# Designing an antibody against an At5g15300-like protein

Our target was the pentatricopeptide repeat-containing protein At5g15300-like, from Petrosaviidae.

Target sequence: MIRKSRRKREHAEIWPWCRSLRALRQIHGLMVVRGFLSDPSTLRELIFCSAISIPFAMPYALQLFDQIPHPDLFIWNTVIRGAAHTATPLDAVSLFSRMELSGARPNKLTFPFLLRACTKLSSPFLGSQFHSKILKLG

Starting antibody Fv, numbered sequentially along each chain: VH: QVQLQESGPGLVAPSQSLSITCTVSGFSRTRSNVNWVRQPPGKGLEWLGMILVIEFISYNSALKSRLSISKDNSKSQVFLKMNSLHTDDTARYYCARVVNPKTLYWGQGTTLTVSS VL: DIVLTQSPASLSASVGETVTITCRASGNIRNYLAWYQQKQGKSPQLLVYYASKLADGVPSRFSGSGSGTQYSLKINSLQPEDFGSYYCQHLYNLPTTFGGGTKLEIK

Structure prediction before any mutation:
């Protein structure tokens, strides 16, 4: 407990500082040399920082995402969320297609950002398709 | 079965440039995260730098003006390049990959001799 | 950059003795310290990570300790296979650095 708790506290201390692309790169490199890139919580934090917290860092998020062999649902939802807020919201729809082809199952958190992307794209057809999928989740 | 194999020229004249290749096998996806370390004969280990995704590289502060690390993901290769070689650059050069905090894979190393 | 000062630079000891190697950091590294063993002609091998945790397969006669700027590797009941060189490395920030090394010779 002590050593695992200290590593969790140490990593908890680092992530608030991950507020610029420069800081993200340093923290990412540090996690690699310490061996924490195999840790799902580290991957989630790196993806969240690059896709959500740091402006204009979505390309970094996607490069990191492409290196993750089995992204978890949080990671999928986070990259979809990030893509929906860029200047190219069709990328969120493309990521969703990749998610389904990979066999990952969407949940109720997957769709709000896809619906936002559909609004930006002025596509009631895509919006209707996503609304139908939400209803099937119940 | 993670394996790292260094290959390089063996013998190089001073003032010339070096290129050492690290070939990584046994990984499916994350093969670009490599550290470089050297060891002069009879001396200690010196960290040279690392590359992670194609956008970020960190170097040893004293050597960074002469070092360049790059990669070719299609061939699972990472390259260490060093300019303006001196006889002090004679060393065994290793590549290494950290998998988790307790698991680190090293290559066998390749010897570079810088001699006129 | 953080400098690691290892001592002693060399050490001779007999089988069965207990030895201690020290690593002093120029700044607080918060237990982000690893210890490596390197036998002659071989690549280094990880012994200890996070200052005190043993890597897999490392005998329990090895132990790491310390905090802040002062760290130690202790080898109890020294065995013939323990001779070689030992290095500390900090993983607190980038760039990381190694200590100068300790050569352990068996009498």
């Amino acid at each position: 407990m002590i050593r695992k708790s200290r590593r969790k506290r140490e990593h908890a201390e680092i992530w608030p500082w991950c507020r610029s692309l420069r800081a993200l790169r340093q923290i990412h490199g540090l996690m690699v040399v310490r061996g924490f890139l195999s840790d799902p919580s580290t991957l989630r934090e790196l993806i969240f920082c690059s896709a959500i917290s740091i402006p204009f860092a979505m390309p970094y998020a996607l490069q990191l995402f492409d290196q993750i062999p089995h992204p978890d649902l949080f990671i999928w939802n986070t990259v979809i969320r990030g893509a929906a807020h860029t200047a190219t919201p069709l990328d969120a729809v493309s990521l969703f297609s990749r998610m389904e082809l990979s066999g990952a199952r969407p949940n109720k958190l997957t769709f709000p950002f896809l619906l936002r992307a559909c609004t930006k794209l002025s596509s009631p057809f895509l919006g209707s398709q996503f609304h139908s999928k939400i209803l099937k989740l119940g | 079965q993670v394996q790292l194999q260094e290959s390089g020229p063996g013998l190089v004249a001073p003032s010339q440039s070096l290129s050492i290749t690290c070939t990584v096998s046994g990984f499916s996806r994350t093969r670009s995260n490599v550290n470089w370390v050297r060891q002069p004969p009879g001396k200690g280990l010196e960290w040279l730098g690392m590359i992670l995704v194609i956008e970020f590289i960190s170097y040893n502060s004293a050597l960074k003006s002469r070092l360049s690390i790059s990669k070719d993901n299609s061939k699972s290769q990472v390259f260490l390049k060093m300019n303006s070689l001196h006889t002090d650059d004679t060393a065994r050069y290793y590549c290494a990959r950290v998998v988790n905090p307790k698991t680190l894979y090293w290559g066998q190393g390749t010897t570079l001799t810088v001699s006129s | 950059d953080i400098v690691l000062t290892q001592s002693p630079a060399s050490l001779s000891a007999s089988v069965g003795e207990t030895v201690t190697i020290t690593c002093r950091a120029s700044g607080n590294i918060r237990n982000y310290l690893a210890w490596y063993q390197q036998k002659q002609g071989k690549s280094p091998q990880l012994l200890v990570y996070y200052a005190s945790k043993l890597a897999d397969g490392v005998p329990s006669r090895f132990s790491g300790s310390g905090s802040g700027t002062q760290y130690s590797l202790k080898i109890n009941s020294l065995q013939p296979e323990d001779f070689g060189s030992y290095y500390c490395q900090h993983l607190y920030n980038l760039p990381t650095t190694f200590g100068g090394g300790t050569k352990l010779e068996i009498k």

Every structure and binding effect here was predicted by computer, not measured in a laboratory.

## Variant 1

We began with heavy-chain T30D and light-chain N31W and T96W. Heavy-chain Thr30 had grazed target Gln67, light-chain Thr96 had brushed target Val33, and light-chain Asn31 had no lasting contact.

The changes were predicted to hurt binding, so the starting design remained our template. The antibody sat differently, with only Trp96 of the new residues reaching the target, faintly, at Ser97 and Leu101. Perhaps the original arrangement had no room for that bulky ring.

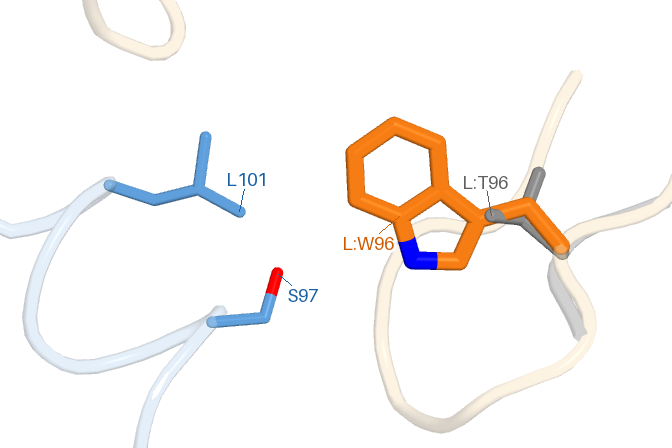
Light-chain T96W near target Ser97 and Leu101, overlaid on the new pose, with the old side chain gray, the new one orange and the target blue. These views use one predicted model apiece and draw its polar contacts as dashes; some don't hold up in repeat predictions, and the text doesn't count them.

## Variant 2

Next came heavy-chain E55R and light-chain R30I and L91P. Leu91, in CDR-L3, had rested against target Val33 and hydrogen-bonded through its backbone to target Arg34. Arg30 had grazed target Glu13, while Glu55 had no regular partner.

The predicted effect was a large reduction in binding, and no reliable complex emerged. Proline restricts the backbone and may have distorted CDR-L3, though two charge changes came with it.

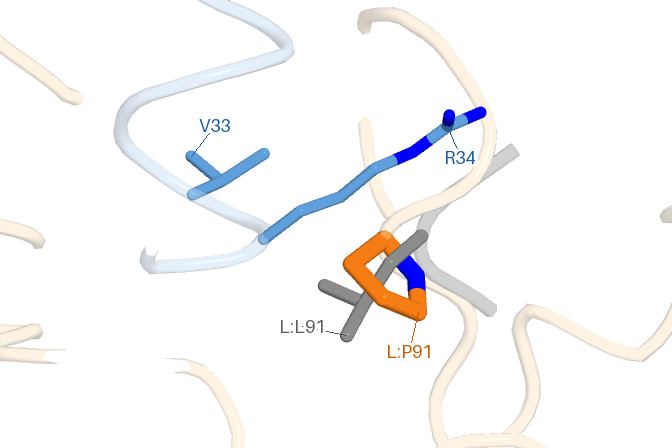
Light-chain L91P modelled onto the earlier pose, beside target Val33 and Arg34.

## Variant 3

Now consider heavy-chain N33Y, in CDR-H1, and F56V, in CDR-H2. Asn33 had leaned on target Val32, and Phe56 on target Arg25.

The modelled hold on the target was firmer, and this became the template. In a shifted pose, Tyr33 covered target Val32 and Val33, while Val56 reached target Arg25 and Tyr60. Light-chain Tyr32 also gained a hydrogen bond to target Glu10. An aromatic ring plausibly suited the nonpolar valines better than a small amide, although either substitution could have contributed.

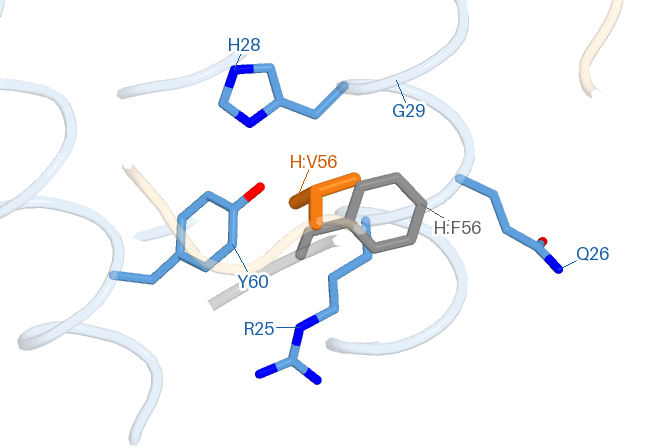
Heavy-chain F56V among target Arg25, His28 and Tyr60.

## Variant 4

In CDR-L3 we tried light-chain Y92F and L94F. Tyr92 had met target Arg34 through both packing and a backbone hydrogen bond, and Leu94 had lain against target Gly29 and Val33.

In silico, the pair lowered affinity. Phe94 added target Leu30, but Phe92 kept only the backbone bond, and light-chain Asn93 lost its hydrogen bond to Arg34. Loosening the grip on that arginine may have outweighed the extra nonpolar contact.

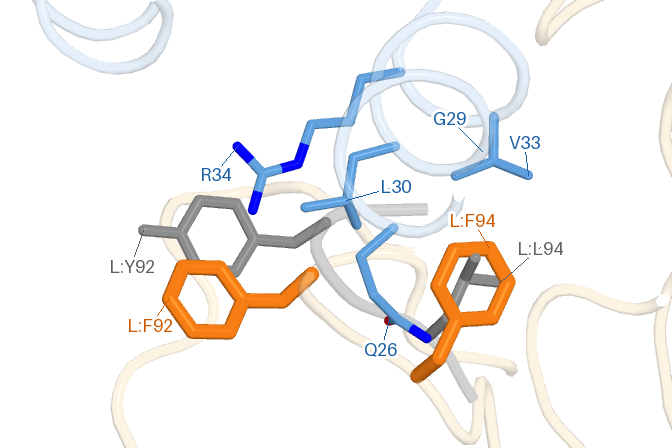
Light-chain Y92F and L94F near target Leu30, Val33 and Arg34.

## Variant 5

This variant combined heavy-chain T30A and P101T with light-chain L91K and L94M. On the target, Thr30 had skimmed Gln67, Pro101 in CDR-H3 had covered Gly35, Leu91 had brushed Val33 and Arg34, and Leu94 had met Gly29 and Val33.

With these applied, predicted binding went down. The substituted positions largely kept their partners, but light-chain Tyr32 lost target Glu10 and Phe36. Lys91 also put a positive charge near target Arg34, a possible cost.

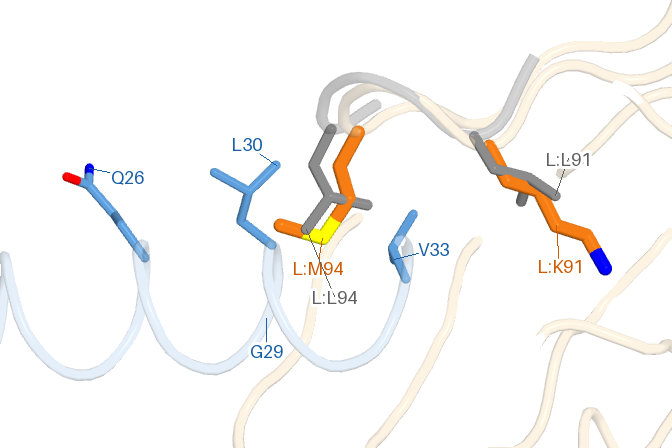
Light-chain L91K and L94M near target Gly29, Leu30 and Val33.

## Variant 6

We then made heavy-chain Y33V and light-chain R30N and L94R. Tyr33 and Leu94 had shared target Val33, also touching target Val32 and Gly29 respectively. Arg30 had just reached target Glu10.

These changes were predicted to hurt binding badly, and the antibody could not be placed with confidence. Removing a ring and introducing a charge at the same nonpolar patch was a likely cause.

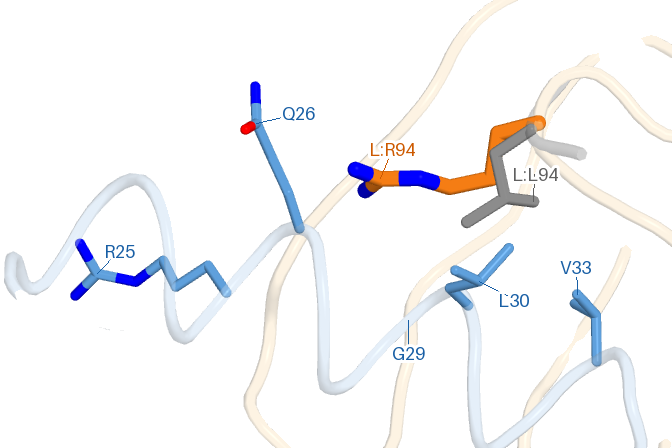
Light-chain L94R modelled onto the earlier pose, near target Gly29, Leu30 and Val33.

## Variant 7

Here, heavy-chain L52I joined light-chain Y32F, Y50L and L94I. Tyr32, in CDR-L1, had hydrogen-bonded to target Glu10 and contacted Arg7, Arg34 and Phe36. Elsewhere on the target, Tyr50 had touched Arg7, Leu52 had met His28 and Val32, and Leu94 had met Gly29 and Val33.

The computed effect was a reduction in binding. The pose shifted, Leu50 lost contact, and Ile94 traded target Val33 for Leu30. Without a hydroxyl, Phe32 could not bond to Glu10, which probably contributed.

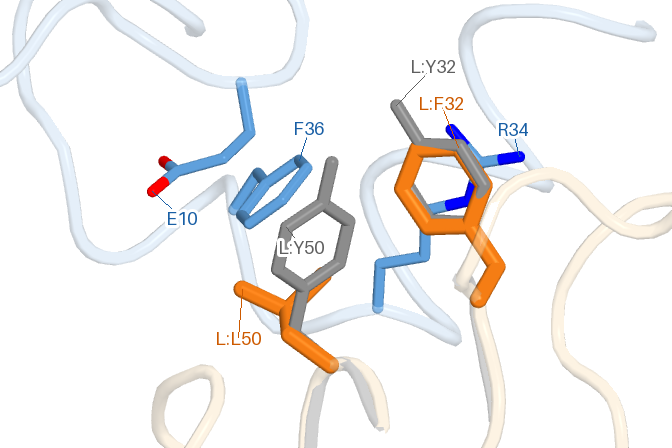
Light-chain Y32F and Y50L overlaid on the new pose, near target Glu10, Arg34 and Phe36.

## Variant 8

Heavy-chain Y33N restored the original asparagine, alongside heavy-chain I54L. Tyr33 had covered target Val32 and Val33, and Ile54 had nestled against target Tyr60, Gln63 and Leu64.

The predicted hold was looser. The pose moved, both new residues made only glancing contacts, and heavy-chain Val56 lost target Arg25 and Tyr60. That supported a role for the tyrosine, though the different branching at position 54 could also have mattered.

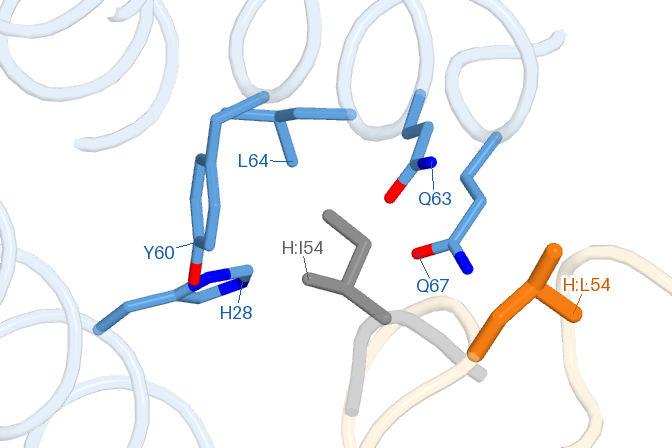
Heavy-chain I54L near target Tyr60, Gln63 and Leu64.

## Variant 9

Take heavy-chain T30S and S58D, with light-chain Y92E. Thr30 had grazed target Gln67, Ser58 had no lasting partner, and Tyr92 had lain against target Arg34, bonding to it through the backbone.

In silico, affinity rose, and all three substitutions entered the template. Glu92 kept the backbone bond and added a salt bridge to Arg34, while Ser30 and Asp58 touched the target only lightly. As the pose shifted, heavy-chain Tyr33 gained a hydrogen bond to target His28. Charge pairing, which Phe92 could not offer, was a plausible explanation.

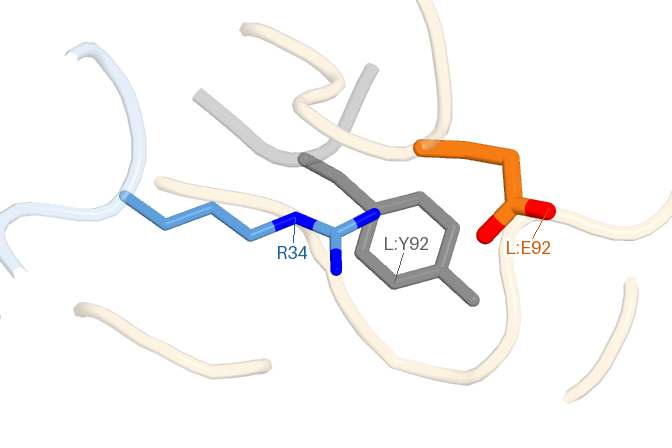
Light-chain Y92E beside target Arg34.

## Variant 10

Next were heavy-chain R29Y and P101A, with light-chain Y32R and L91F. Arg29 had hydrogen-bonded to the backbone of target Asp66, and Pro101 had covered target Gly35 and Phe36. Tyr32 had bonded to target His11 and flanked Arg34, while Leu91 had engaged target Val33 and Arg34.

Predicted binding went down sharply. All three substituted hydrogen-bonding positions lost their bonds, and Ala101 scarcely reached the target. Arg32 also sat close to target Arg34, where like charges probably repelled.

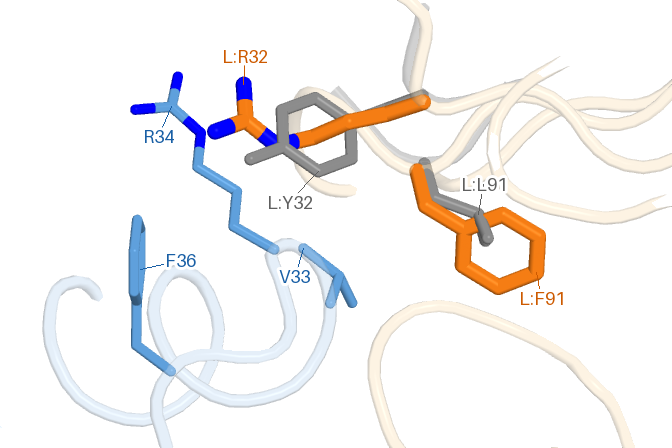
Light-chain Y32R and L91F overlaid on the new pose, near target Val33, Arg34 and Phe36.

## Variant 11

We tried heavy-chain Y33R, L52I and N100V, plus light-chain L91Q. Tyr33 had bonded to target His28 and contacted Val32 and Gln67. Leu52 had spanned target Arg25, His28 and Gly29, Asn100 had skimmed the target's Gly35 loop, and Leu91 had engaged target Val33 and Arg34.

The changes were predicted to hurt binding severely. Gln91 preserved its contacts, but Arg33 lost His28 and Gln67, and Ile52 lost Arg25 and Gly29. Arg33 now lay against target Val32 and Leu37, probably poor company for a charge.

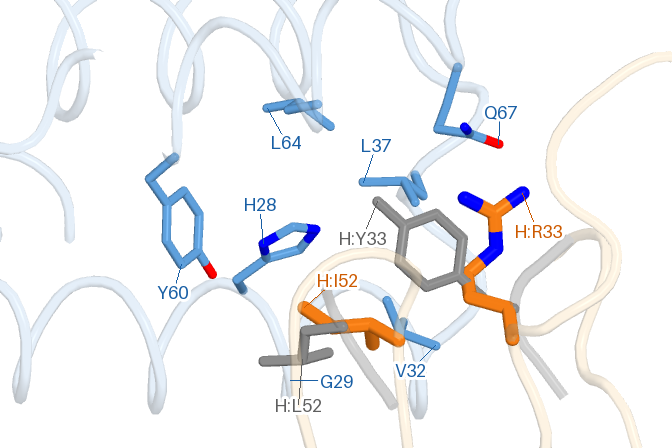
Heavy-chain Y33R and L52I near target His28, Val32 and Leu37.

## Variant 12

Heavy-chain L52W, D58Y and V98F came with light-chain N93L. On the target, Leu52 had spanned Arg25, His28 and Gly29, and Val98 had covered Val33 and Gly35. Asp58 had brushed Arg25 and Gly29, and Asn93 had brushed Leu30.

The modelled effect was a large reduction in binding. Yet Trp52 hydrogen-bonded to target His28, and Tyr58 to target Gln26. Notice the price: heavy-chain Tyr33 lost target His28 and Gln67. The tryptophan may have displaced a more useful neighbor.

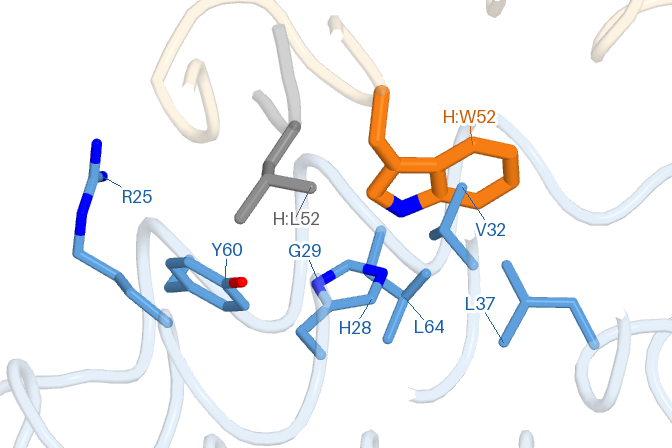
Heavy-chain L52W among target His28, Val32, Leu37 and Leu64.

## Variant 13

Now we paired heavy-chain I57G and L104R with light-chain Y50R and N93S. Ile57 had grazed target Arg25, and Asn93 target Leu30. Neither Leu104 nor Tyr50, in CDR-L2, had a lasting contact.

The predicted hold was firmer, making this the template. Arg50 formed a salt bridge with target Glu10, whereas Arg104 and Ser93 made only faint contacts and Gly57 none. That charge pair, unavailable to the leucine tried earlier, was the likeliest contributor, although it was never tested alone.

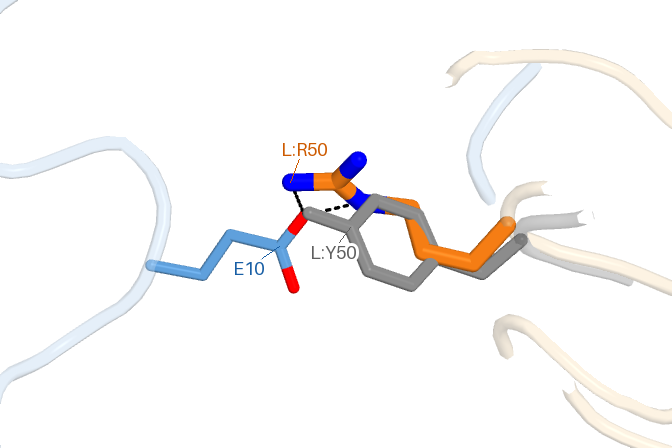
Light-chain Y50R beside target Glu10.

## Variant 14

Heavy-chain R29S and R104K replaced two arginines. By now Arg29 had no regular target partner, and Arg104 only brushed target Val33.

In silico, affinity fell. Neither new residue held a contact. Elsewhere, heavy-chain Ile54 lost its backbone bond to target Gln63, while heavy-chain Glu55 gained a salt bridge to target Arg25. These mixed changes gave no clear explanation.

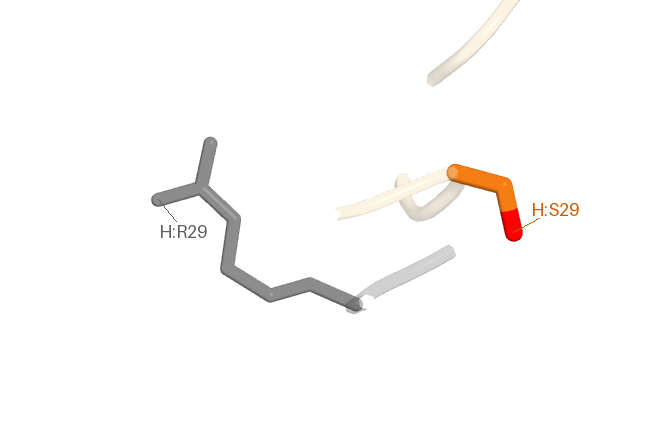
Heavy-chain R29S overlaid on the new pose, with no target residue close enough to draw.

## Variant 15

Then came heavy-chain N35S and I54P. Asn35 had skimmed target Val33, and Ile54 had hydrogen-bonded through its backbone to target Gln63.

Predicted binding stayed about flat, and we kept the template. Ser35 still skimmed Val33, while Pro54 rested against Gln63 without the bond. Packing may have compensated for the lost polar contact.

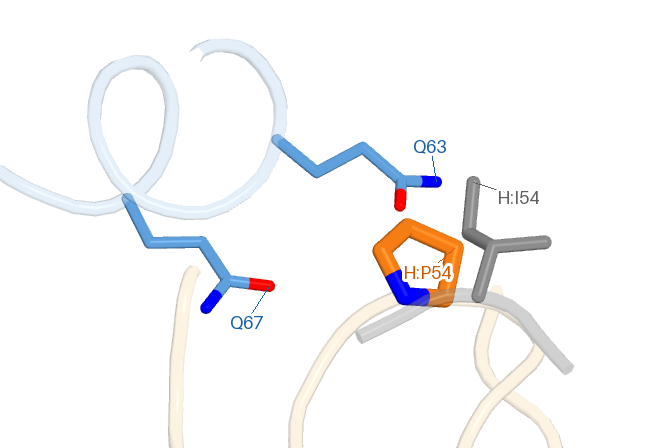
Heavy-chain I54P near target Gln63 and Gln67.

## Variant 16

This variant carried heavy-chain R31S, L52F and P101N, with light-chain L94Y. Arg31 had grazed target Gln67, while Leu52 had bonded to it through the backbone and spanned target Arg25, His28 and Gly29. Pro101 had covered target Gly35 and Phe36, and Leu94 target Gly29, Leu30 and Val33.

The changes were predicted to hurt binding greatly. Phe52 retained only Gly29, Tyr94 lost Leu30, and Asn101 bonded to the Gly35 backbone but lost Phe36. Heavy-chain Met50 lost target Gly29, Val32 and Val33. The larger rings may have prevented a close fit against the helix.

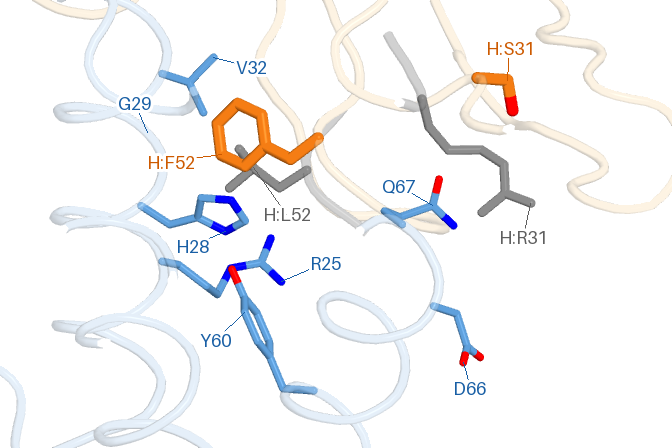
Heavy-chain L52F and R31S near target His28, Gly29 and Gln67.

## Variant 17

We also tried heavy-chain R31N and Y33L. Arg31 had grazed target Gln67. Tyr33 had hydrogen-bonded to target His28 and Gln67 while also contacting Val32 and Leu37.

The predicted effect was a large reduction in binding. Asn31 picked up target Leu37, and Leu33 lay against target Gly29, Val32 and Val33, but both hydrogen bonds were gone. Nonpolar packing alone apparently could not replace tyrosine's reach and hydroxyl.

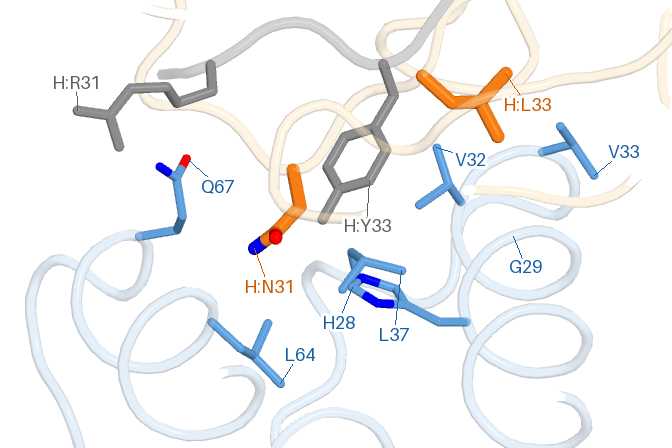
Heavy-chain Y33L and R31N overlaid on the new pose, near target His28, Val32, Leu37 and Gln67.

## What this target wants

Our best design was variant 13, predicted to bind far better than the start, with a confidently modelled interface. It carried heavy-chain T30S, N33Y, F56V, I57G, S58D and L104R, and light-chain Y50R, Y92E and N93S.

Final sequence: VH: QVQLQESGPGLVAPSQSLSITCTVSGFSRSRSYVNWVRQPPGKGLEWLGMILVIEVGDYNSALKSRLSISKDNSKSQVFLKMNSLHTDDTARYYCARVVNPKTRYWGQGTTLTVSS VL: DIVLTQSPASLSASVGETVTITCRASGNIRNYLAWYQQKQGKSPQLLVYRASKLADGVPSRFSGSGSGTQYSLKINSLQPEDFGSYYCQHLESLPTTFGGGTKLEIK

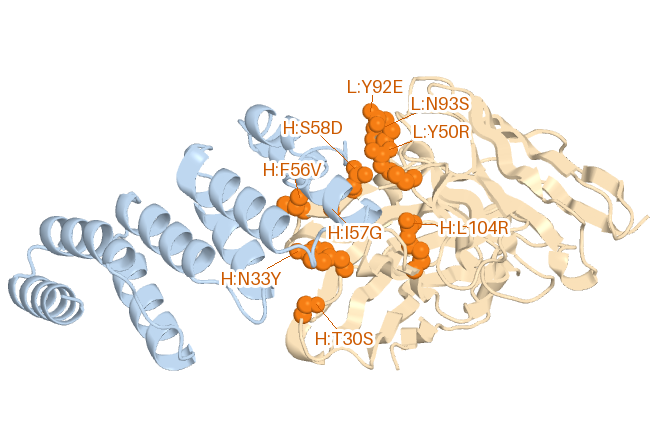
The final complex, with the target pale blue, the antibody pale orange and the substituted side chains as orange spheres.

So what did the predictions favor? Substitutions always came in groups, so these preferences were inferred.

At the center, they favored modest nonpolar side chains against the target helix bearing Gly29, Val32 and Val33: heavy-chain Met50, Leu52 and Val98, and light-chain Leu91 and Leu94. Heavy-chain Pro101 covered the adjoining loop at target Gly35 and Phe36.

They also favored tyrosines that both packed and hydrogen-bonded. Heavy-chain Tyr33 linked target His28 and Gln67, while light-chain Tyr32 bonded to target Glu10 and His11. Complementary charges completed the picture, with light-chain Glu92 facing target Arg34 and light-chain Arg50 facing target Glu10.

The things to avoid, by these predictions, were replacing either tyrosine, putting aromatic bulk at heavy-chain 52 or light-chain 94, and adding positive charge at heavy-chain 33 or light-chain 32, 91 or 94.